# Fitting an antibody to the small subunit of exodeoxyribonuclease 7

How does an antibody grip a helical surface where glutamates and glutamines sit right beside alanines and an isoleucine? Covering the nonpolar parts is favorable, but it can also strip water from their polar neighbors, which then need new partners. That was the problem posed by our target, the exodeoxyribonuclease 7 small subunit from Lysinibacillus sphaericus.

Target sequence: MTEKQQTFAEAMTALEEIVRQLEQGDVPLENAIDLYKQGMELSKFCHSKLQHAEEQLVSIVQETGETTAFDPLKGEN

Starting antibody Fv: VH: QITLKESGPTLVKPTQTLTLTCTVSGFNLTLHAMHWIRQPPGKALEWLGVIWIKGDVEYNAAFMSRLTITKDNSKNQVVLTMNNMDPVDTATYYCARLNLMTSDFDYWGQGTLVTVSS VL: DIQMTQSPSSLSASVGDRVTITCKASQDIDKDLAWYQQKPGKAPKLLIYDASKRATGVPDRFSGSGYGTDFTFTISSLQPEDIATYFCQQTFQVEYTFGQGTKLEIK

Computed backbone of the complex, before any changes:
Amino acid sequence: MTEKQQTFAEAMTALEEIVRQLEQGDVPLENAIDLYKQGMELSKFCHSKLQHAEEQLVSIVQETGETTAFDPLKGEN
Amino acid sequence: QITLKESGPTLVKPTQTLTLTCTVSGFNLTLHAMHWIRQPPGKALEWLGVIWIKGDVEYNAAFMSRLTITKDNSKNQVVLTMNNMDPVDTATYYCARLNLMTSDFDYWGQGTLVTVSS
Amino acid sequence: DIQMTQSPSSLSASVGDRVTITCKASQDIDKDLAWYQQKPGKAPKLLIYDASKRATGVPDRFSGSGYGTDFTFTISSLQPEDIATYFCQQTFQVEYTFGQGTKLEIK
């Protein structure tokens, strides 16, 4: 597993944990705001990585015509 | 606010085992990977290893037979154990937090100098 | 692993001078490079990430550029408080590796 794939997986793990803590509903307002900000940053990061993988897929299709298998987590930059 | 602090012995004899503890505050070990990095006097930084959020570890290949990294999320502690110390292992040892988005180290402990000498 | 070769190893310059430090990677690392400042007895402080982006609170006189294997760090107008050793780090893959450092002194 490459470093880019590992950090995407870590970001997803952190985002899932943030959602879990916010859903429990017993987080003080100040802490909830901080968690939400962290979650927003991680969500933007994960979205950016998925968008980059889509652009790689488009490039592959243009070079070869078509592709039937694509895994964004294996599409390391 | 965010702090990391290394603690442990500063003098170790050759062949002994080094144990260093990194105590963190101001952030949650369930949300951040933690790294150990050392710097021999006058030399470049050397990355030693990482403990990932879920507890998986990766070690620098040159040291992997001698390294163990563990953590206790509830105690806010990350522990480095390095066996069979040699005088060439004399260095300042740092714990550091990785920014997952950029893969750089945004917070470092102050470091602790470990001298390996007879 | 990825070797990071930094030059020069030391540099002496006057206040107000433009200072340039280079870092070469042994393989293509895209833009995955960070620059750190380290003052004596202190841990490194992040200055530049993604080759060219300033970390929060870092003065405008610090900048970076590069892509692939060749990277440059610049202080546009040297200040007295900039006396330090500067390191690059490849952020491309584990095992992370660092340049040997450039010691910067004021004449």

Every structure and binding effect here came from computation, and none was measured. I'll mark heavy-chain residues H: and light-chain residues L:, numbered sequentially along each chain, and leave target residues unprefixed.

At the start, CDR-H1 lay against A14, E17 and I18, and CDR-H2 covered Q6, E10, T13 and A14. In CDR-H3, H:L100 touched E10, while H:M101 reached E41, L42 and F45. Near the target's N terminus, L:D32 formed a salt bridge with K4, and L:Y96 hydrogen-bonded to E3. A script chose the swaps, always applying them to the best design so far, which I'll call the working design.

## 1. H:S103F

The H:S103F variant's engagement with the target likely faded, according to the prediction. This CDR-H3 serine had only grazed E3 and T7. With phenylalanine, the antibody could not be placed reliably, so no contacts could explain the loss. The starting antibody remained the working design.

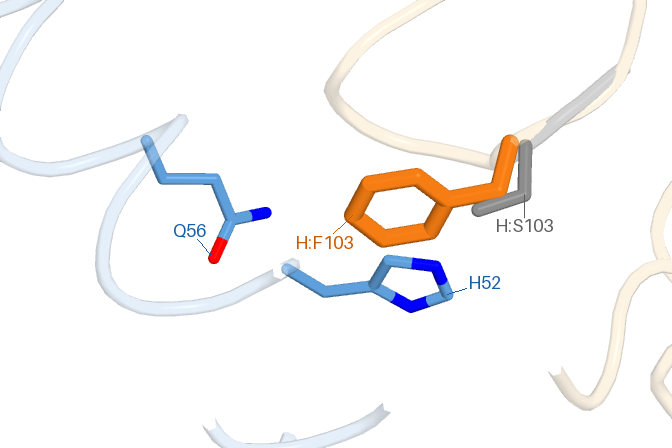
H:S103F is shown near the target's H52 and Q56, with the old binder laid onto the new pose, the old side chain gray, the new one orange and target residues blue. Only one of the repeated predictions is pictured each time, with dashes for its possible hydrogen bonds; some don't hold up in repeat predictions, and the text doesn't count them.

## 2. H:S103G

For H:S103G, predicted binding was essentially unchanged relative to the working design. Glycine still brushed E3 but no longer reached T7. In the light chain, the salt bridge to K4 passed from L:D32 to L:D30, leaving L:D32 near the like-charged E3, and L:F92 gained a backbone-to-backbone hydrogen bond with E3. These shifts may have offset one another, and the swap was not kept.

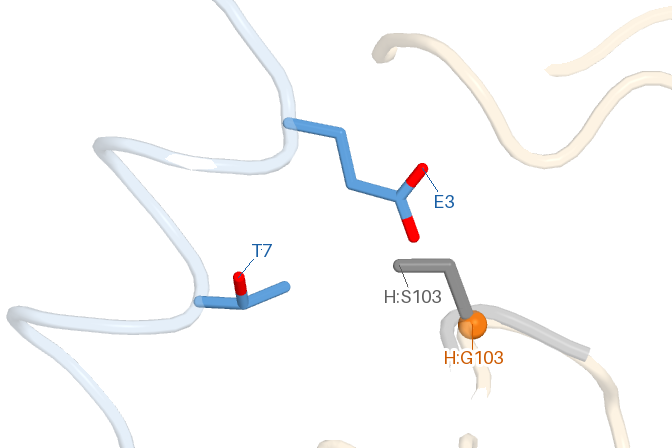
H:S103G is shown with target residues E3 and T7.

## 3. H:W52H

The H:W52H variant probably bound the target better, as modelled. In CDR-H2, tryptophan had rested against Q6 and E10. Histidine preserved that packing and added hydrogen bonds to the same residues. Its smaller ring has nitrogens that can donate or accept such bonds, so it plausibly repaid these polar side chains for the water they lost. The swap entered the working design.

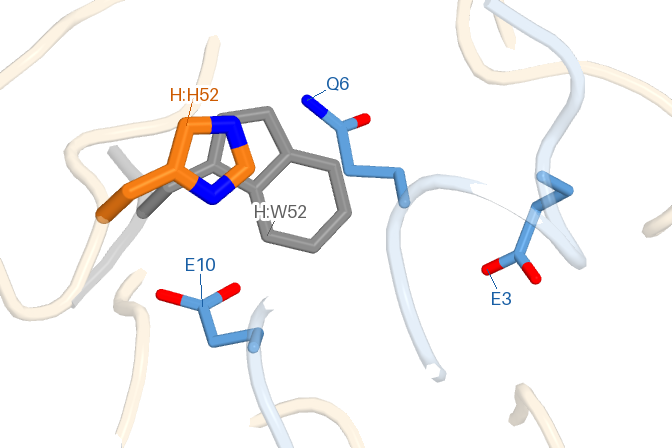
H:W52H is shown with target residues E3, Q6 and E10.

## 4. H:H52W, H:E58N and H:S103F

Here the binder carried H:H52W, H:E58N and H:S103F, and it was predicted to underperform the working design by a wide margin. Beforehand, H:H52 had hydrogen-bonded to Q6 and E10, H:E58 in CDR-H2 had skimmed Q6, and H:S103 had by now formed a hydrogen bond with E3. Afterward, no dependable pose emerged. Giving up histidine probably contributed, but this trial could not divide the blame. None of the swaps was kept.

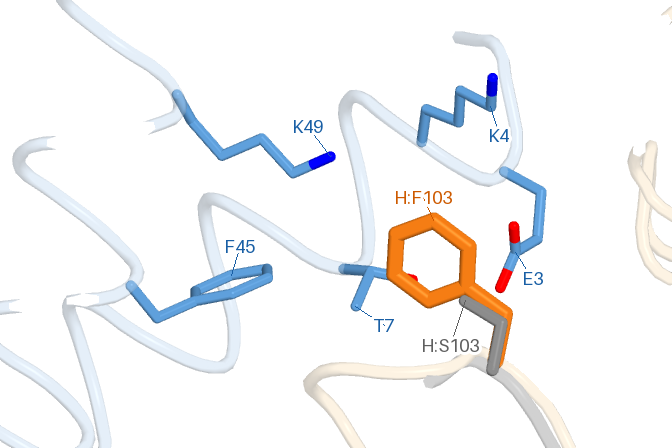
H:S103F, one of this trial's swaps, is shown with target residues E3, K4, T7, F45 and K49.

## 5. H:S103F

With H:S103F made alone, now alongside H:H52, the working design was expected to remain the better binder. The phenyl ring settled against E3, K4 and T7, but serine's hydrogen bond to E3 disappeared. H:L100 also came away from T7, and H:M101 from L42. My reading is that the bulky ring made its contacts at its neighbors' expense. Serine stayed.

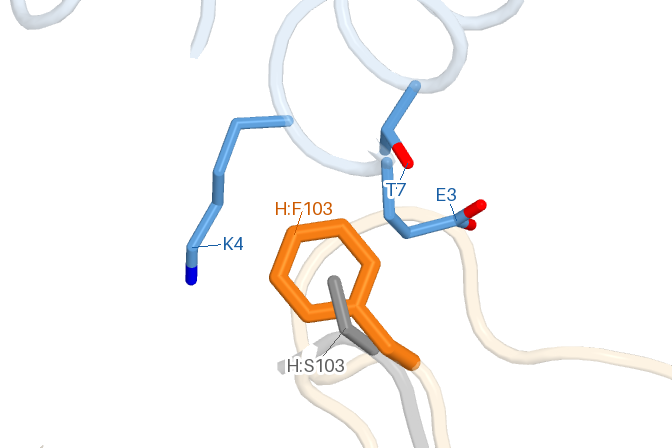
H:S103F is shown with target residues E3, K4 and T7.

## 6. H:L100P

The H:L100P mutant was classed as roughly neutral for predicted affinity. Leucine in this CDR-H3 position had covered T7, E10 and A11, whereas proline lay only against T7. Its compact nonpolar ring apparently sufficed, perhaps because restricting the backbone made up for the smaller footprint. The working design kept leucine.

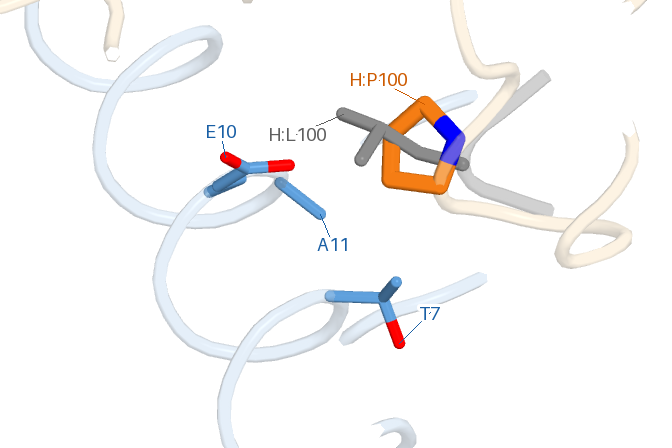
H:L100P is shown with target residues T7, E10 and A11.

## 7. H:L100S

The H:L100S variant's modelled engagement with the target likely fell sharply. Where leucine had nestled against T7, E10 and A11, serine left no trustworthy picture of the complex. Since proline had been tolerated, I would suspect the loss of nonpolar surface more than the loss of leucine's exact shape. The swap was discarded.

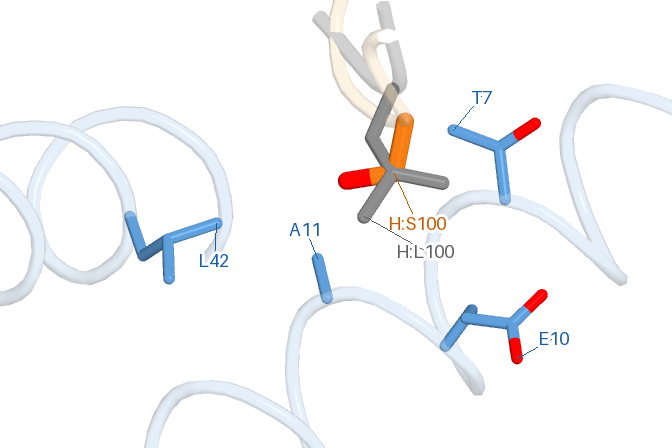
H:L100S is shown with target residues T7, E10, A11 and L42.

## 8. H:N28D

For H:N28D, computed binding stayed about level with the working design. The CDR-H1 asparagine had scarcely reached Q21. Aspartate hydrogen-bonded to it, but also brought a negative charge close to E17. Elsewhere, H:L100 lost its packing on T7, and L:D32 its salt bridge with K4. The new bond may simply have paid for those costs, and asparagine stayed.

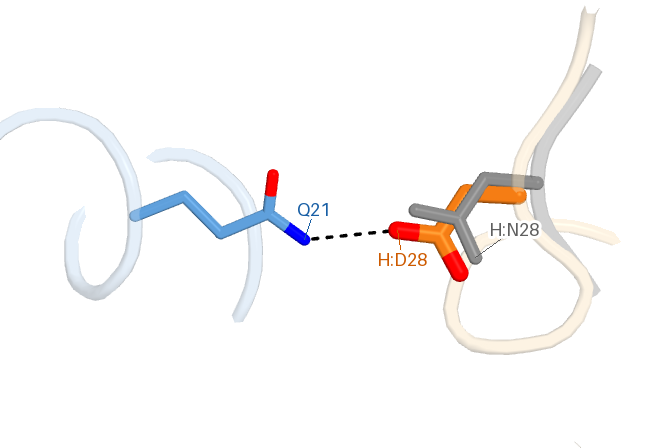
H:N28D is shown with target residue Q21.

## 9. H:I53K

The H:I53K variant probably bound far worse, by the prediction. This CDR-H2 isoleucine had made a backbone hydrogen bond to E10 and fitted against E10, T13 and A14. With lysine, the pose became uncertain. A positive charge might seem attractive near glutamate, but a flexible, charged chain was presumably a poor substitute for branched hydrocarbon over threonine and alanine. Isoleucine was retained.

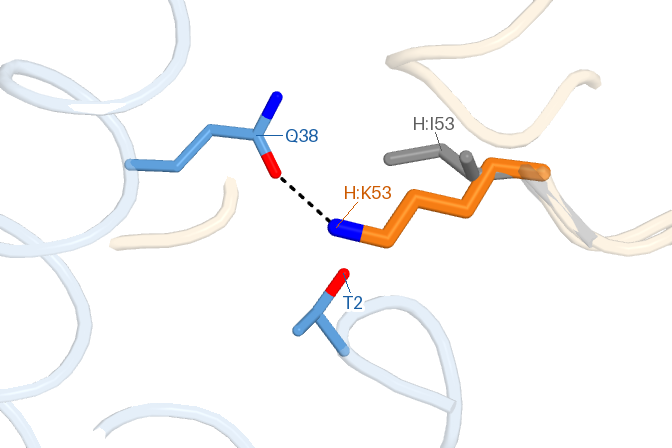
H:I53K is shown with target residues T2 and Q38, with the old binder laid onto the new pose.

## 10. L:V94L

This time the binder carried L:V94L, and it roughly matched the working design in predicted binding. Valine in CDR-L3 had pressed against E3, while the longer leucine only brushed E3 and Q6. H:L100 lost its packing on T7, and H:S103 its hydrogen bond to E3. The contacts did not explain why those losses cost so little. Valine stayed.

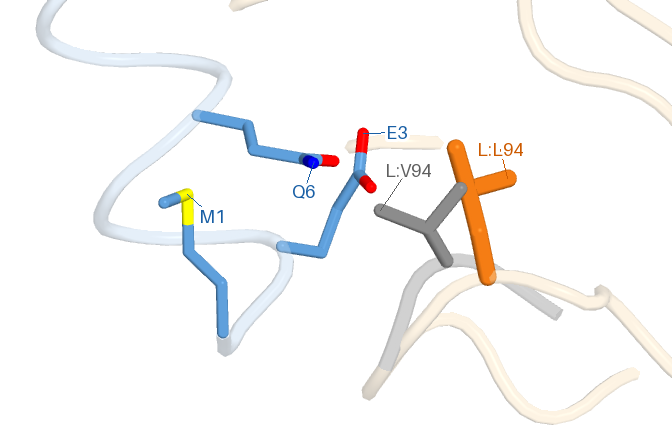
L:V94L is shown with target residues M1, E3 and Q6.

## 11. H:E58D

Once H:E58D went in, the working design was expected to be outperformed as a binder. The swap shortened this CDR-H2 side chain by a methylene group and preserved its charge. Glutamate and aspartate alike made only glancing contact with Q6, and elsewhere H:L31 lost its packing on A14. The contacts therefore left the gain unexplained. H:E58D was carried forward.

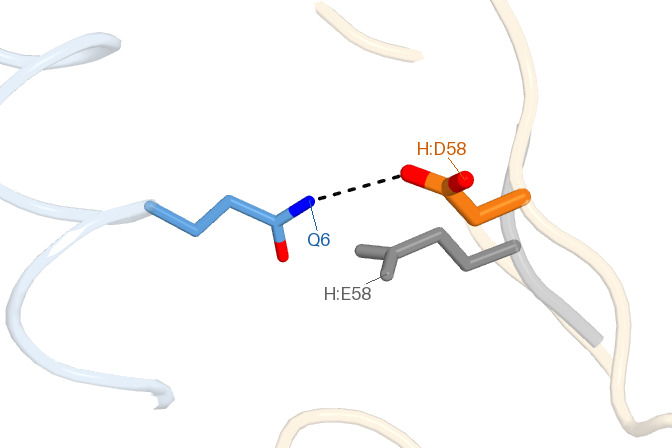
H:E58D is shown with target residue Q6.

## 12. H:S103G, L:K31D and L:Q93S

The mutant combining H:S103G, L:K31D and L:Q93S was predicted to be affinity-enhancing. Glycine gave up serine's hydrogen bond and merely grazed E3. In CDR-L1, lysine had brushed N77, whereas aspartate found no lasting partner. In CDR-L3, glutamine had skimmed E3, and serine lightly touched M1 and E3.

Next door, L:V94 gained a backbone-to-backbone hydrogen bond with M1. Smaller side chains may have let the target's N terminus settle against the loop, but no single swap could take the credit, and glycine alone had been neutral in the starting antibody. All three joined the working design.

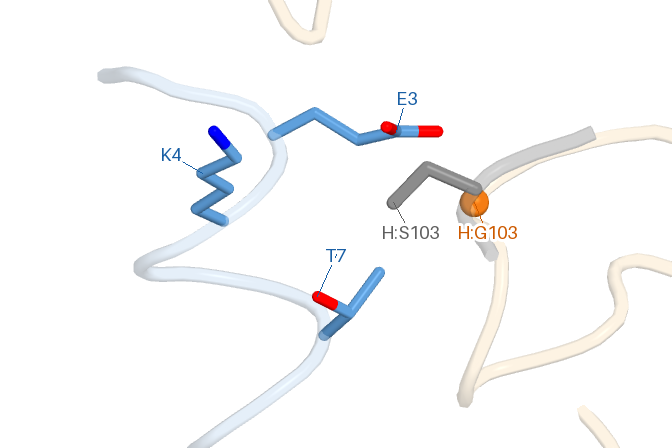
H:S103G, one of this trial's swaps, is shown with target residues E3, K4 and T7.

## 13. H:L100N

The H:L100N variant's predicted engagement with the target likely weakened. Leucine had spanned T7, E10 and A11, but asparagine held only A11. H:T30 gained packing on E17 and H:A33 on E10, while L:D50 approached the like-charged E76. Asparagine is close to leucine in shape but polar, so together with serine and proline it suggested a preference for nonpolar surface here. Leucine stayed.

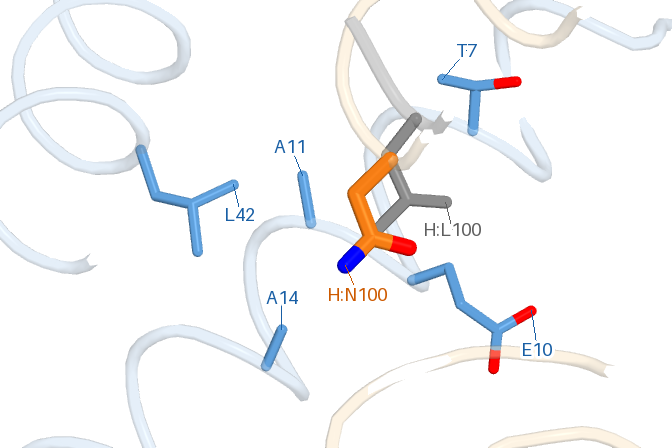
H:L100N is shown with target residues T7, E10, A11, A14 and L42.

## 14. L:Y96F

For L:Y96F, the prediction was little change in binding relative to the working design. Removing this CDR-L3 hydroxyl ended its hydrogen bond to E3, although the ring still lay against that residue. H:L100 lost its packing on A11, L:V94 lost its backbone bond to M1, and L:D31 neared the negative E76. The hydroxyl thus appeared dispensable, but with nothing gained, tyrosine remained.

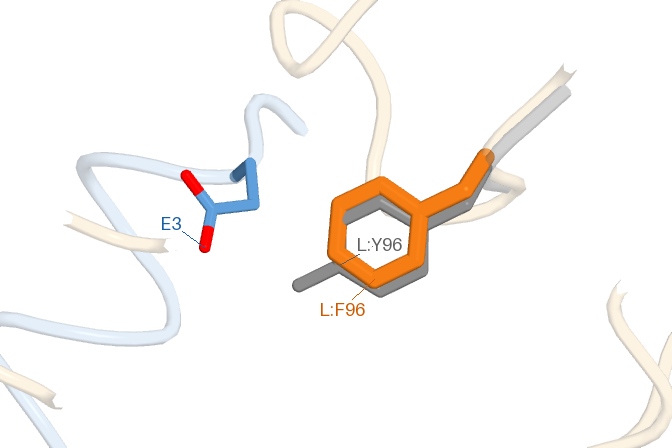
L:Y96F is shown with target residue E3.

## 15. H:L98N, L:F92Y and L:V94N

The variant with H:L98N, L:F92Y and L:V94N probably bound much worse, as computed. In CDR-H3, H:L98 had grazed E3 and T7, and asparagine made no consistent contact. In CDR-L3, L:Y92 lacked phenylalanine's backbone bond with E3 and only brushed E3 and K4. L:N94 hydrogen-bonded to the backbone of M1 but lost valine's packing on M1, E3 and Q6.

The changes spread. H:L100 left T7 and A11, H:T30 traded its hydrogen bond to Q21 for packing on E17, H:L31 regained A14, and H:H52 regained a hydrogen bond to Q6. Lost nonpolar packing may have outweighed those gains, though the swaps' effects could not be separated. All were dropped.

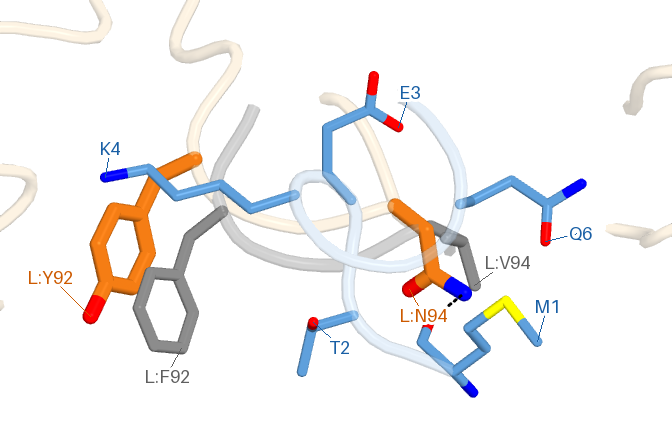
L:V94N and L:F92Y are shown with target residues M1, T2, E3, K4 and Q6.

## 16. H:T30K

Here the binder carried H:T30K, and it about equalled the working design in modelled binding. The CDR-H1 threonine had hydrogen-bonded to Q21. Lysine instead lay along E17, with its positive charge near that of R20. H:H52 gained a hydrogen bond to Q6, L:D30 pressed against the like-charged E76, and L:V94 lost its packing on E3. Gains and penalties seemed to balance, and threonine stayed.

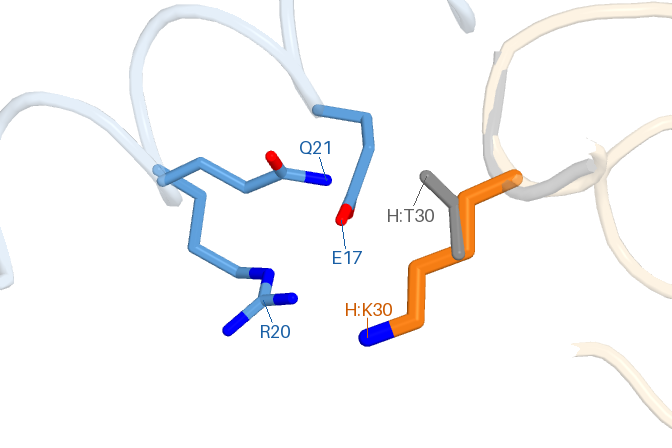
H:T30K is shown with target residues E17, R20 and Q21.

## What this target asked of a binder

The best design overall came from trial 12: VH: QITLKESGPTLVKPTQTLTLTCTVSGFNLTLHAMHWIRQPPGKALEWLGVIHIKGDVDYNAAFMSRLTITKDNSKNQVVLTMNNMDPVDTATYYCARLNLMTGDFDYWGQGTLVTVSS VL: DIQMTQSPSSLSASVGDRVTITCKASQDIDDDLAWYQQKPGKAPKLLIYDASKRATGVPDRFSGSGYGTDFTFTISSLQPEDIATYFCQQTFSVEYTFGQGTKLEIK

It carried H:W52H, H:E58D, H:S103G, L:K31D and L:Q93S. It was predicted to bind far better than the starting antibody, with moderate confidence in the modelled interface.

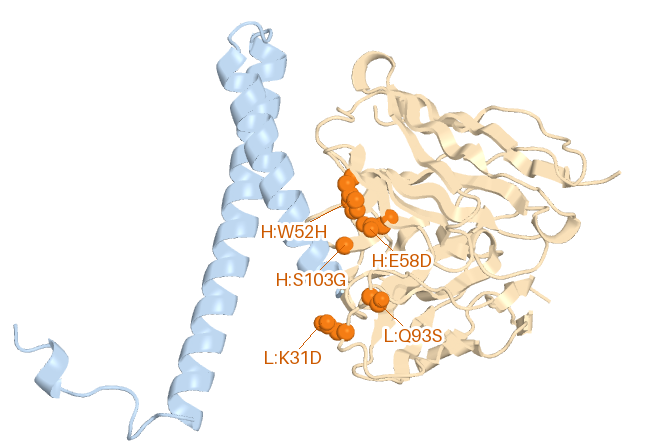
The whole final complex is shown with the target pale blue, the binder pale orange and the side chains that differ from the start as orange spheres.

Along the helical face, the predictions favored a hydrogen-bonding ring flanked by nonpolar side chains. That meant H:H52 against Q6 and E10, H:I53 over E10, T13 and A14, and H:L100 over T7, E10 and A11, with proline a tolerated substitute for that leucine. They also preferred the shorter acid H:D58, for reasons that remained unclear. H:T30 bonded to Q21 but was replaceable, while H:L31, H:K54 and H:M101 supplied packing that no swap tested.

At the target's N terminus, the favored design used backbone hydrogen bonds from L:F92 and L:V94, a salt bridge from L:D32 to K4, and the ring of L:Y96 against E3, with or without its hydroxyl. Nearby, a small residue such as H:G103 suited the site.

The predictions argued against phenylalanine in place of H:G103, lysine in place of H:I53, serine or asparagine in place of H:L100, and making H:L98, L:F92 and L:V94 more polar all at once. Overall, they favored giving the target's polar groups hydrogen-bond partners while leaving the neighboring nonpolar packing intact.